# Mutating a nanobody against a bacterial dehydratase

The target was 3-hydroxyacyl-[acyl-carrier-protein] dehydratase from Actinomycetes: MSAVTLLPGAEVVSLDEGAIHTRVTIDPAAPVFAGHYPHFPLLPGVFTLDAVDHAVRLHAERIGGVRTELAEVRSVRFASPVFPGDVLTVECVIKTVADGGRDVKVRCHTDREKTATLRLRYRDSG

The starting binder was a 116-residue nanobody: QVQLQESGGGLVQPGGSLRLSCAASGDTGRVITMGWYRQSPGKQRELVATIYDDGDTLHVYSVKGRFTISRENAKNAWYLQMNSLKPEDTGVYYCHAAFRGRPGSWGQGTQVTVSS

Folding the sequences together gives this model.
Amino acid sequence: MSAVTLLPGAEVVSLDEGAIHTRVTIDPAAPVFAGHYPHFPLLPGVFTLDAVDHAVRLHAERIGGVRTELAEVRSVRFASPVFPGDVLTVECVIKTVADGGRDVKVRCHTDREKTATLRLRYRDSG
Amino acid sequence: QVQLQESGGGLVQPGGSLRLSCAASGDTGRVITMGWYRQSPGKQRELVATIYDDGDTLHVYSVKGRFTISRENAKNAWYLQMNSLKPEDTGVYYCHAAFRGRPGSWGQGTQVTVSS
């Protein structure tokens, strides 16, 4: 369980039974850029995963009234970098599964190109 | 600026098929994503499927196996092939496209009605 997202300020663009879309602006002044990649500022992949995790947990709470936690990263591919000042769009399609979990397919992009593809499994805990 | 126009909607019986088209006109540039959304009366607009510039696709699970999003680069057009239609698929279907370096655009919608 994480009470803190690494990329605060995500906007919910749409939310429905089978999907959630969020957008978050990558603040150029965020401390991660000064301390992590001072010469080539780009967003570490763990921050993209955090944005995705936040979206999935929000969907579970708002649509299903449950808490959920990431149980398995089935695949992840980072196709392109995310830079300071980009808007990161997270698109998740979500299926609840019989064992009390969720299968999640994720695609992320900026206003330039697709940046990430993920397949995740979540487990609901109430 | 870019304009999107949907076509191919109509009335169809359960189990039937329709093919929706979305044609883009104007200065489209490079398309990042194109998606199909639908809206039933009294409900929020919901995602149906998205196709990305590399050809990758994302379909919501309620339509997986029945609907297929595709594109035809030569015609600057995108399609939603809808098979095994059910009454719950009834709604206004919109296309939306996101373009490199400019605001995304919505079409005006096309009605799909699945009824006996």

Residues are numbered sequentially along each chain, without an antibody numbering scheme. Every verdict on binding is a prediction drawn from a modeled interface; neither structures nor outcomes were measured.

The site was a face of beta strands and an adjoining loop, T110 to K114. The binder's CDR2 loop lay over target residues E91, V93, K105, R107 and K114, a mostly basic patch. CDR1 met target H109 and, along with CDR3, the adjoining loop, while the framework reached target D16, A19, H21 and V93 to K95. The starting nanobody served as the first lead.

## D to A at position 56

With D to A at position 56, predicted binding suffered badly. Binder D56 had rested against target R107 and formed salt bridges with R107 and K114. The mutant could not be placed reliably on the target. Alanine has neither charge nor reach, which suggests that this basic patch needed the carboxylate opposite it.

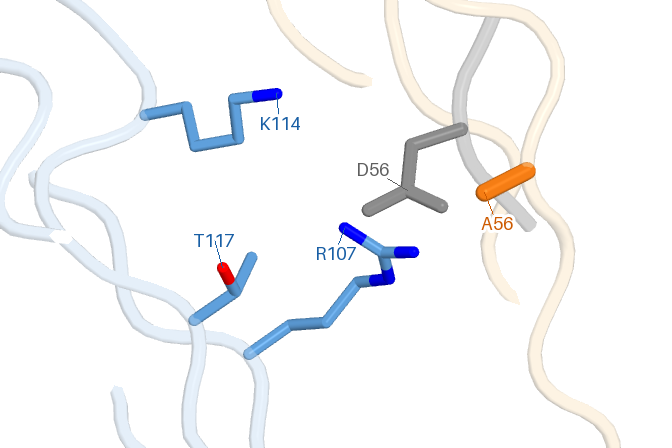
D to A at position 56, with the old side chain in gray, the new one in orange, and target R107, K114 and T117 in blue. The close-ups each come from a single predicted structure, whose polar contacts are dashed; the text goes by what most predictions agree on, which may be fewer bonds.

## Y to W at position 52 and D to E at position 54

This mutant combined Y to W at position 52 with D to E at position 54, and predicted binding was greatly diminished. Binder Y52 had hydrogen-bonded to target E91 and leaned on R107 and K114, while binder D54 formed a salt bridge with K114. No dependable binding mode emerged. Both replacements are larger and may have spoiled a close fit, though their effects could not be separated.

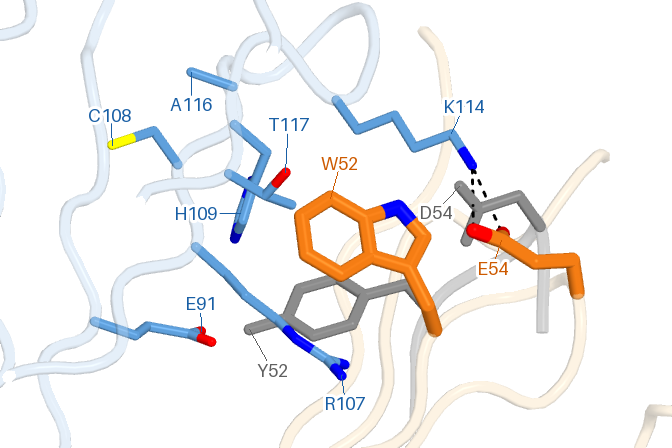
Y to W at position 52 and D to E at position 54, with target E91, R107, H109 and K114.

## Y to T at position 52 and D to S at position 54

Y to T at position 52, with D to S at position 54, appeared highly detrimental to predicted binding. The modeled complex was too uncertain to show new contacts. These small side chains offer hydroxyls, but probably could not replace the ring against target R107 or the charge facing K114.

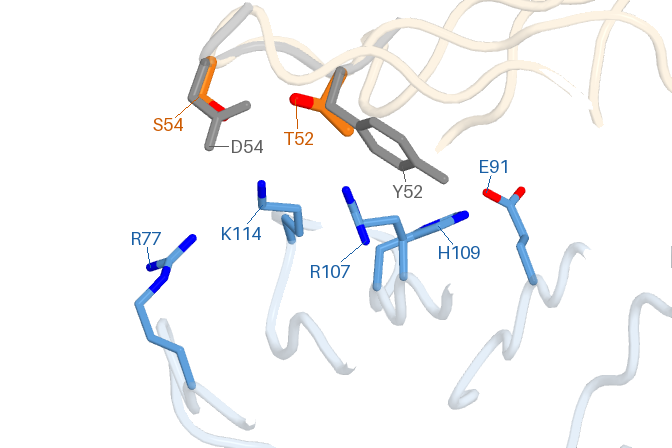
Y to T at position 52 and D to S at position 54, overlaid on the lead's pose beside target E91, R107 and K114.

## R to L at position 102

Bearing R to L at position 102, the binder was predicted to hold the target with about the same strength. Neither side chain made lasting contact from this CDR3 position, which may be why trading a charge for a hydrocarbon mattered so little. The mutation was not kept.

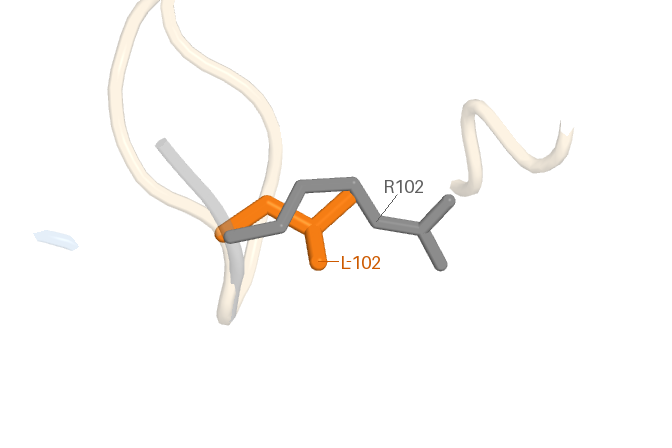
R to L at position 102, with no target residue near enough to draw.

## Y to H at position 52 and G to S at position 101

Relative to the current lead, Y to H at position 52 with G to S at position 101 made a far poorer predicted binder. Binder G101 had shared a backbone-to-backbone hydrogen bond with target D111, whereas the mutant had no convincing placement. Serine may have disfavored that backbone shape, or histidine may have fallen short of target E91.

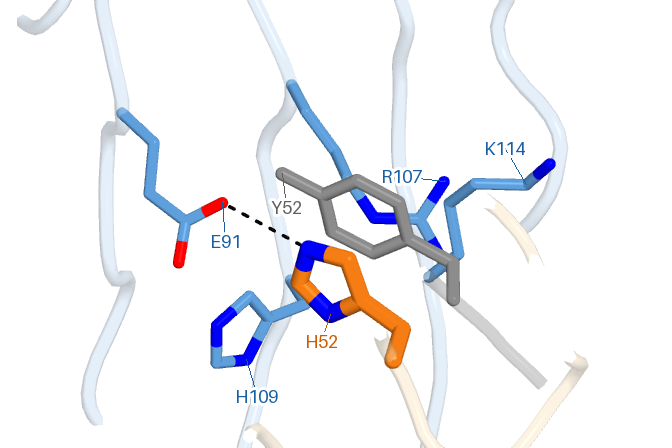
Y to H at position 52, with target E91, R107, H109 and K114.

## D to Y at position 54

With D to Y at position 54, computed binding fell sharply. A bulky, neutral ring replaced the carboxylate that had paired with target K114, and the binder's position became uncertain. As a single mutation, this implicated position 54 directly, probably through lost charge, crowding or both.

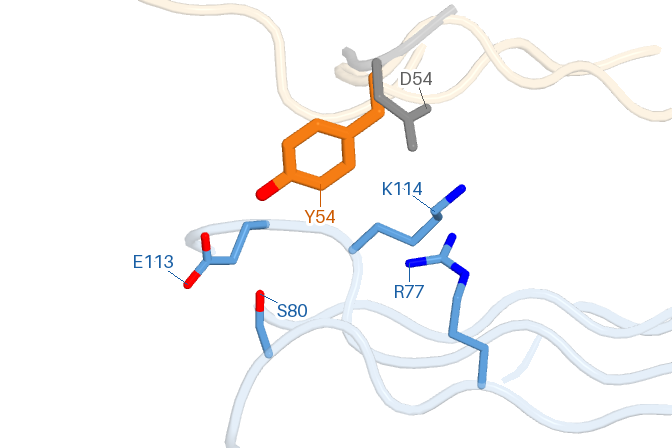
D to Y at position 54, overlaid on the lead's pose near target R77, S80, E113 and K114.

## Y to N at position 52 and F to H at position 99

Here Y to N at position 52 was examined alongside F to H at position 99. Expected binding was much diminished, and no reliable complex resulted. Binder F99 had only grazed target D111, so losing the tyrosine's contacts with target E91, R107 and K114 seemed the likelier cause, although that was not isolated.

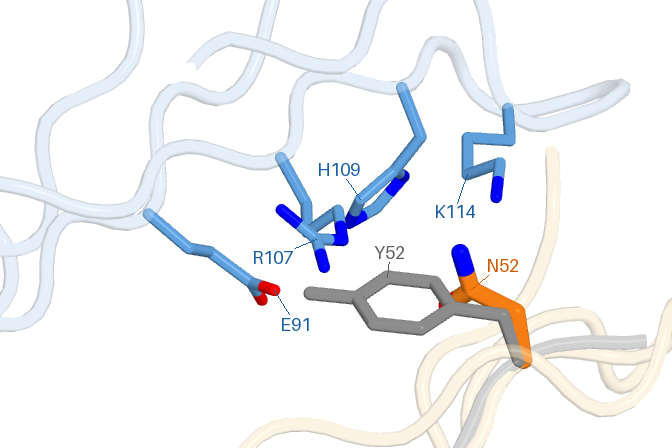
Y to N at position 52, superimposed on the lead's pose with target E91, R107, H109 and K114.

## D to S at position 53 and G to P at position 104

D to S at position 53, with G to P at position 104, appeared beneficial to predicted binding. Position 53 had no persistent target contact before or after. Binder G104 had none either, but P104 settled against target R23, and binder Y37 gained a hydrogen bond to target H21.

Proline offers a nonpolar surface and may have stiffened CDR3, but the serine could also have helped indirectly. Both mutations were carried into the new lead.

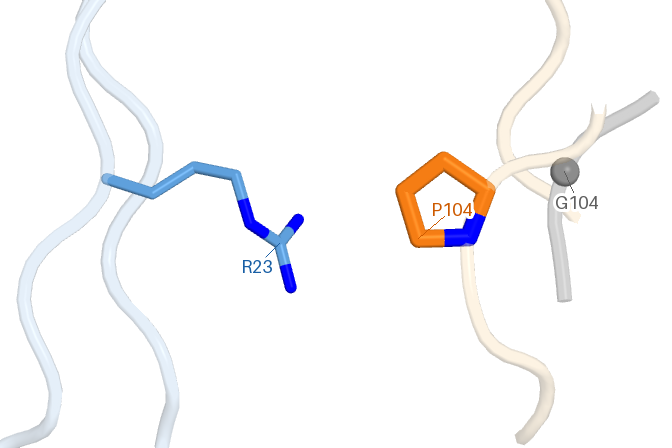
G to P at position 104, with target R23.

## I to L at position 32 and L to F at position 58

Bearing I to L at position 32 and L to F at position 58, the nanobody was predicted to bind far less strongly. Binder I32 had nestled against target H109, D111, R112 and E113, and binder L58 against target V93, K105 and R107. The mutant lacked a trustworthy pose. Both positions stayed hydrophobic, so shape was the probable problem.

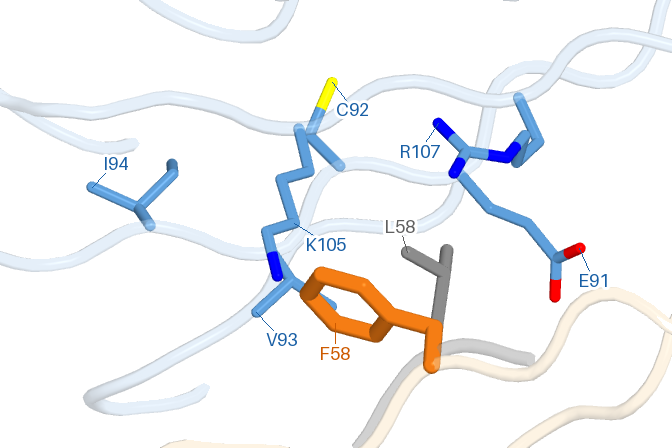
L to F at position 58, overlaid on the lead's pose beside target E91, V93, K105 and R107.

## Y to N at position 52 and H to L at position 96

Compared with the current lead, Y to N at position 52 plus H to L at position 96 gave a much poorer predicted binder. Binder H96 had only brushed target H21, and the mutant's contacts could not be established. Asparagine presumably lacked the tyrosine's reach and flat surface, though the leucine may have added to the loss.

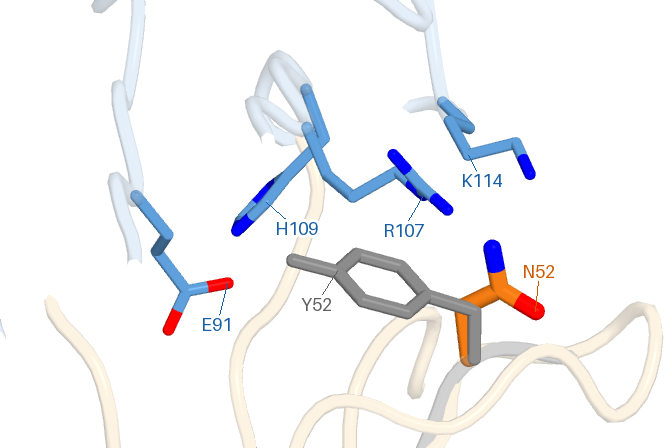
Y to N at position 52, laid onto the lead's pose with target E91, R107, H109 and K114.

## I to L at position 32 and Y to W at position 52

With I to L at position 32 and Y to W at position 52, modeled binding suffered heavily. Binder L32 still touched target D111 and R112 but lost H109 and E113. Binder W52 lay against target R107, C108, H109 and K114, yet lacked the hydrogen bond to E91. Binder D56 also lost its salt bridge to target K114.

The larger ring's extra packing apparently could not offset these losses.

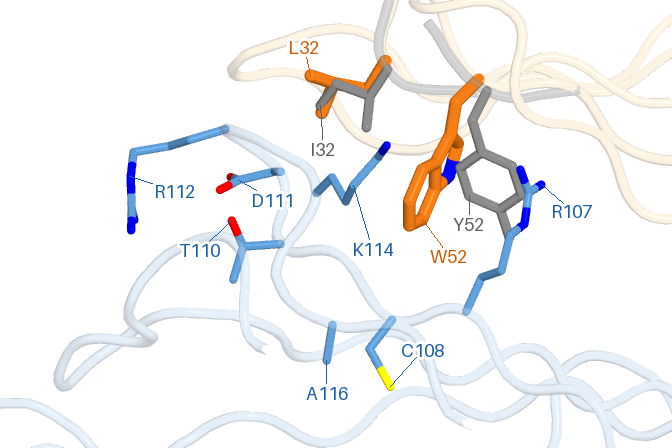
I to L at position 32 and Y to W at position 52, with target R107, C108, D111, R112 and K114.

## A to S at position 98

Here A to S at position 98 was examined, and predicted binding was essentially unaffected. Alanine and serine alike only skimmed target H109, so the added hydroxyl seemed to find no partner on the target. The current lead stayed in place.

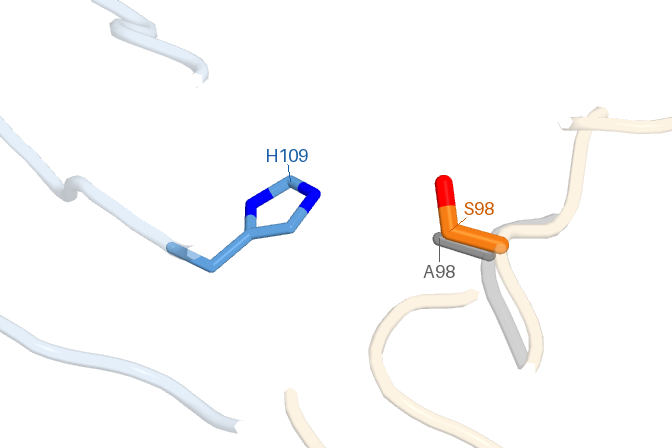
A to S at position 98, with target H109.

## V to P at position 31 and A to S at position 98

V to P at position 31, together with A to S at position 98, appeared to benefit computed binding. Position 31 made no lasting target contact in either form, and position 98 still only skimmed target H109. Elsewhere, binder L58 gained contact with target E91.

Since the serine alone had changed little, the proline probably supplied the gain, by itself or with the serine. It may have steadied CDR1, but the contacts at the mutated positions did not explain the result. The double mutant became the lead.

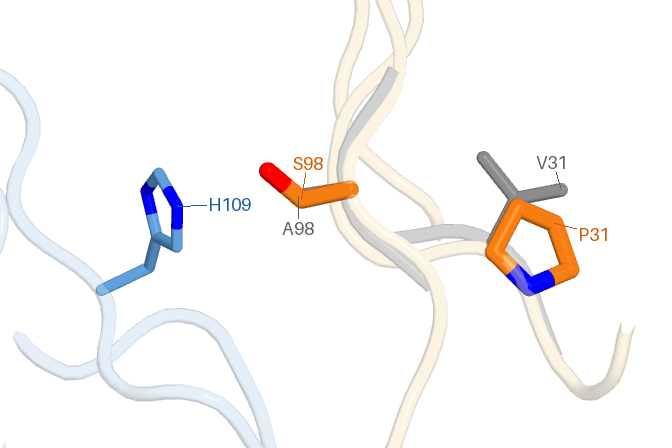
V to P at position 31 and A to S at position 98, with target H109.

## P to Y at position 104

Carrying P to Y at position 104, the binder had roughly unchanged predicted strength. The proline had touched target R23, whereas the tyrosine lay against target H21 and hydrogen-bonded to it. Meanwhile, binder I32 lost contact with target E113, binder Y52 lost contact with target K114, and binder T50 lost a hydrogen bond to target E91. Gains and losses may have canceled, and the proline was retained.

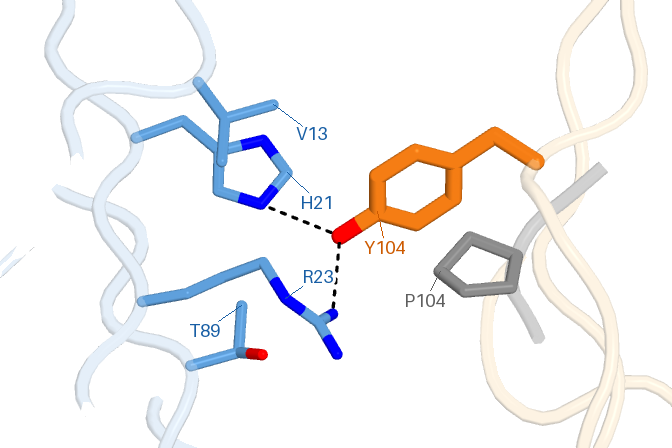
P to Y at position 104, with target V13, H21, R23 and T89.

## T to S at position 33

Relative to the current lead, T to S at position 33 made a better predicted binder. Binder T33 had rested against target H109; S33 kept that contact and added a hydrogen bond to it. Removing the methyl group plausibly freed the hydroxyl to turn toward the histidine. The mutation joined the lead.

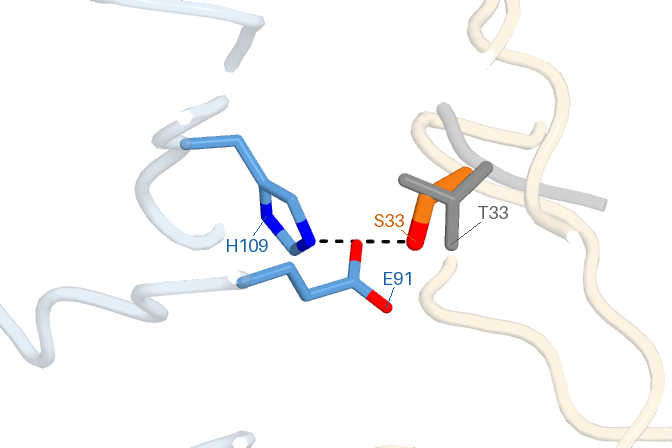
T to S at position 33, with target E91 and H109.

## Y to N at position 52 and L to R at position 58

With Y to N at position 52 and L to R at position 58, predicted binding dropped steeply. Binder Y52 and L58 had both engaged target E91 and R107, with the leucine also covering V93 and K105. No credible pose remained. Losing the ring, placing a positive charge beside basic residues, or both could have been responsible. The mutant was set aside.

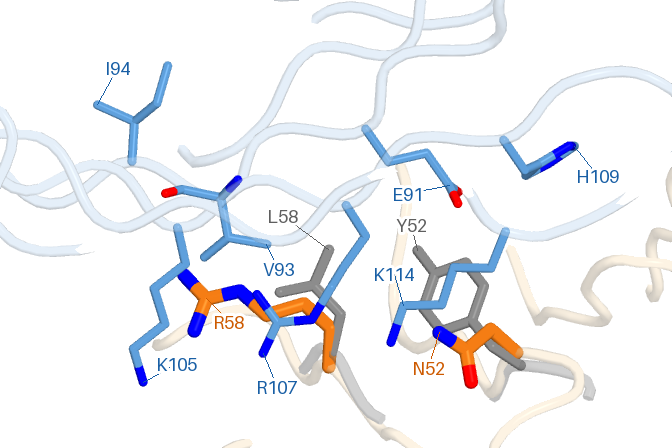
Y to N at position 52 and L to R at position 58, overlaid on the lead's pose with target E91, V93, K105, R107 and K114.

## The resulting design

The best design overall was: QVQLQESGGGLVQPGGSLRLSCAASGDTGRPISMGWYRQSPGKQRELVATIYSDGDTLHVYSVKGRFTISRENAKNAWYLQMNSLKPEDTGVYYCHASFRGRPPSWGQGTQVTVSS

It carried V to P at position 31, T to S at position 33, D to S at position 53, A to S at position 98 and G to P at position 104. Its interface was modeled with confidence, and its predicted binding was far better than the starting nanobody's.

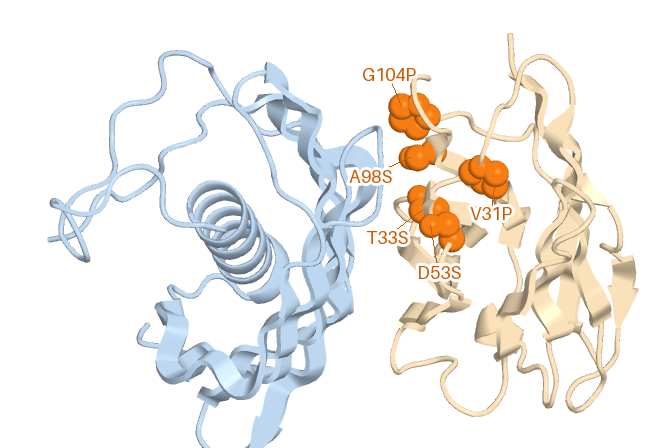
The final complex, with the target in pale blue, the binder in pale orange, and side chains that differ from the start as orange spheres.

## What this target wants from a binder

The predictions favored keeping CDR2's contact residues: aspartates at binder positions 54 and 56 facing target K114 and R107, and tyrosine at 52, which combined packing with a hydrogen bond to target E91. They also favored the aliphatic I32 and L58, although positions 32, 52 and 58 were only ever changed in double mutants.

Around that core, they favored a small hydroxyl side chain at 33 to engage target H109, and prolines at 31 and 104, each introduced alongside a serine. Tyrosine did about as well at 104, and position 102 tolerated leucine.

They argued against removing the negative charge at 54 or 56, replacing Y52, or assuming that a similar side chain is a safe substitute in the closely packed core.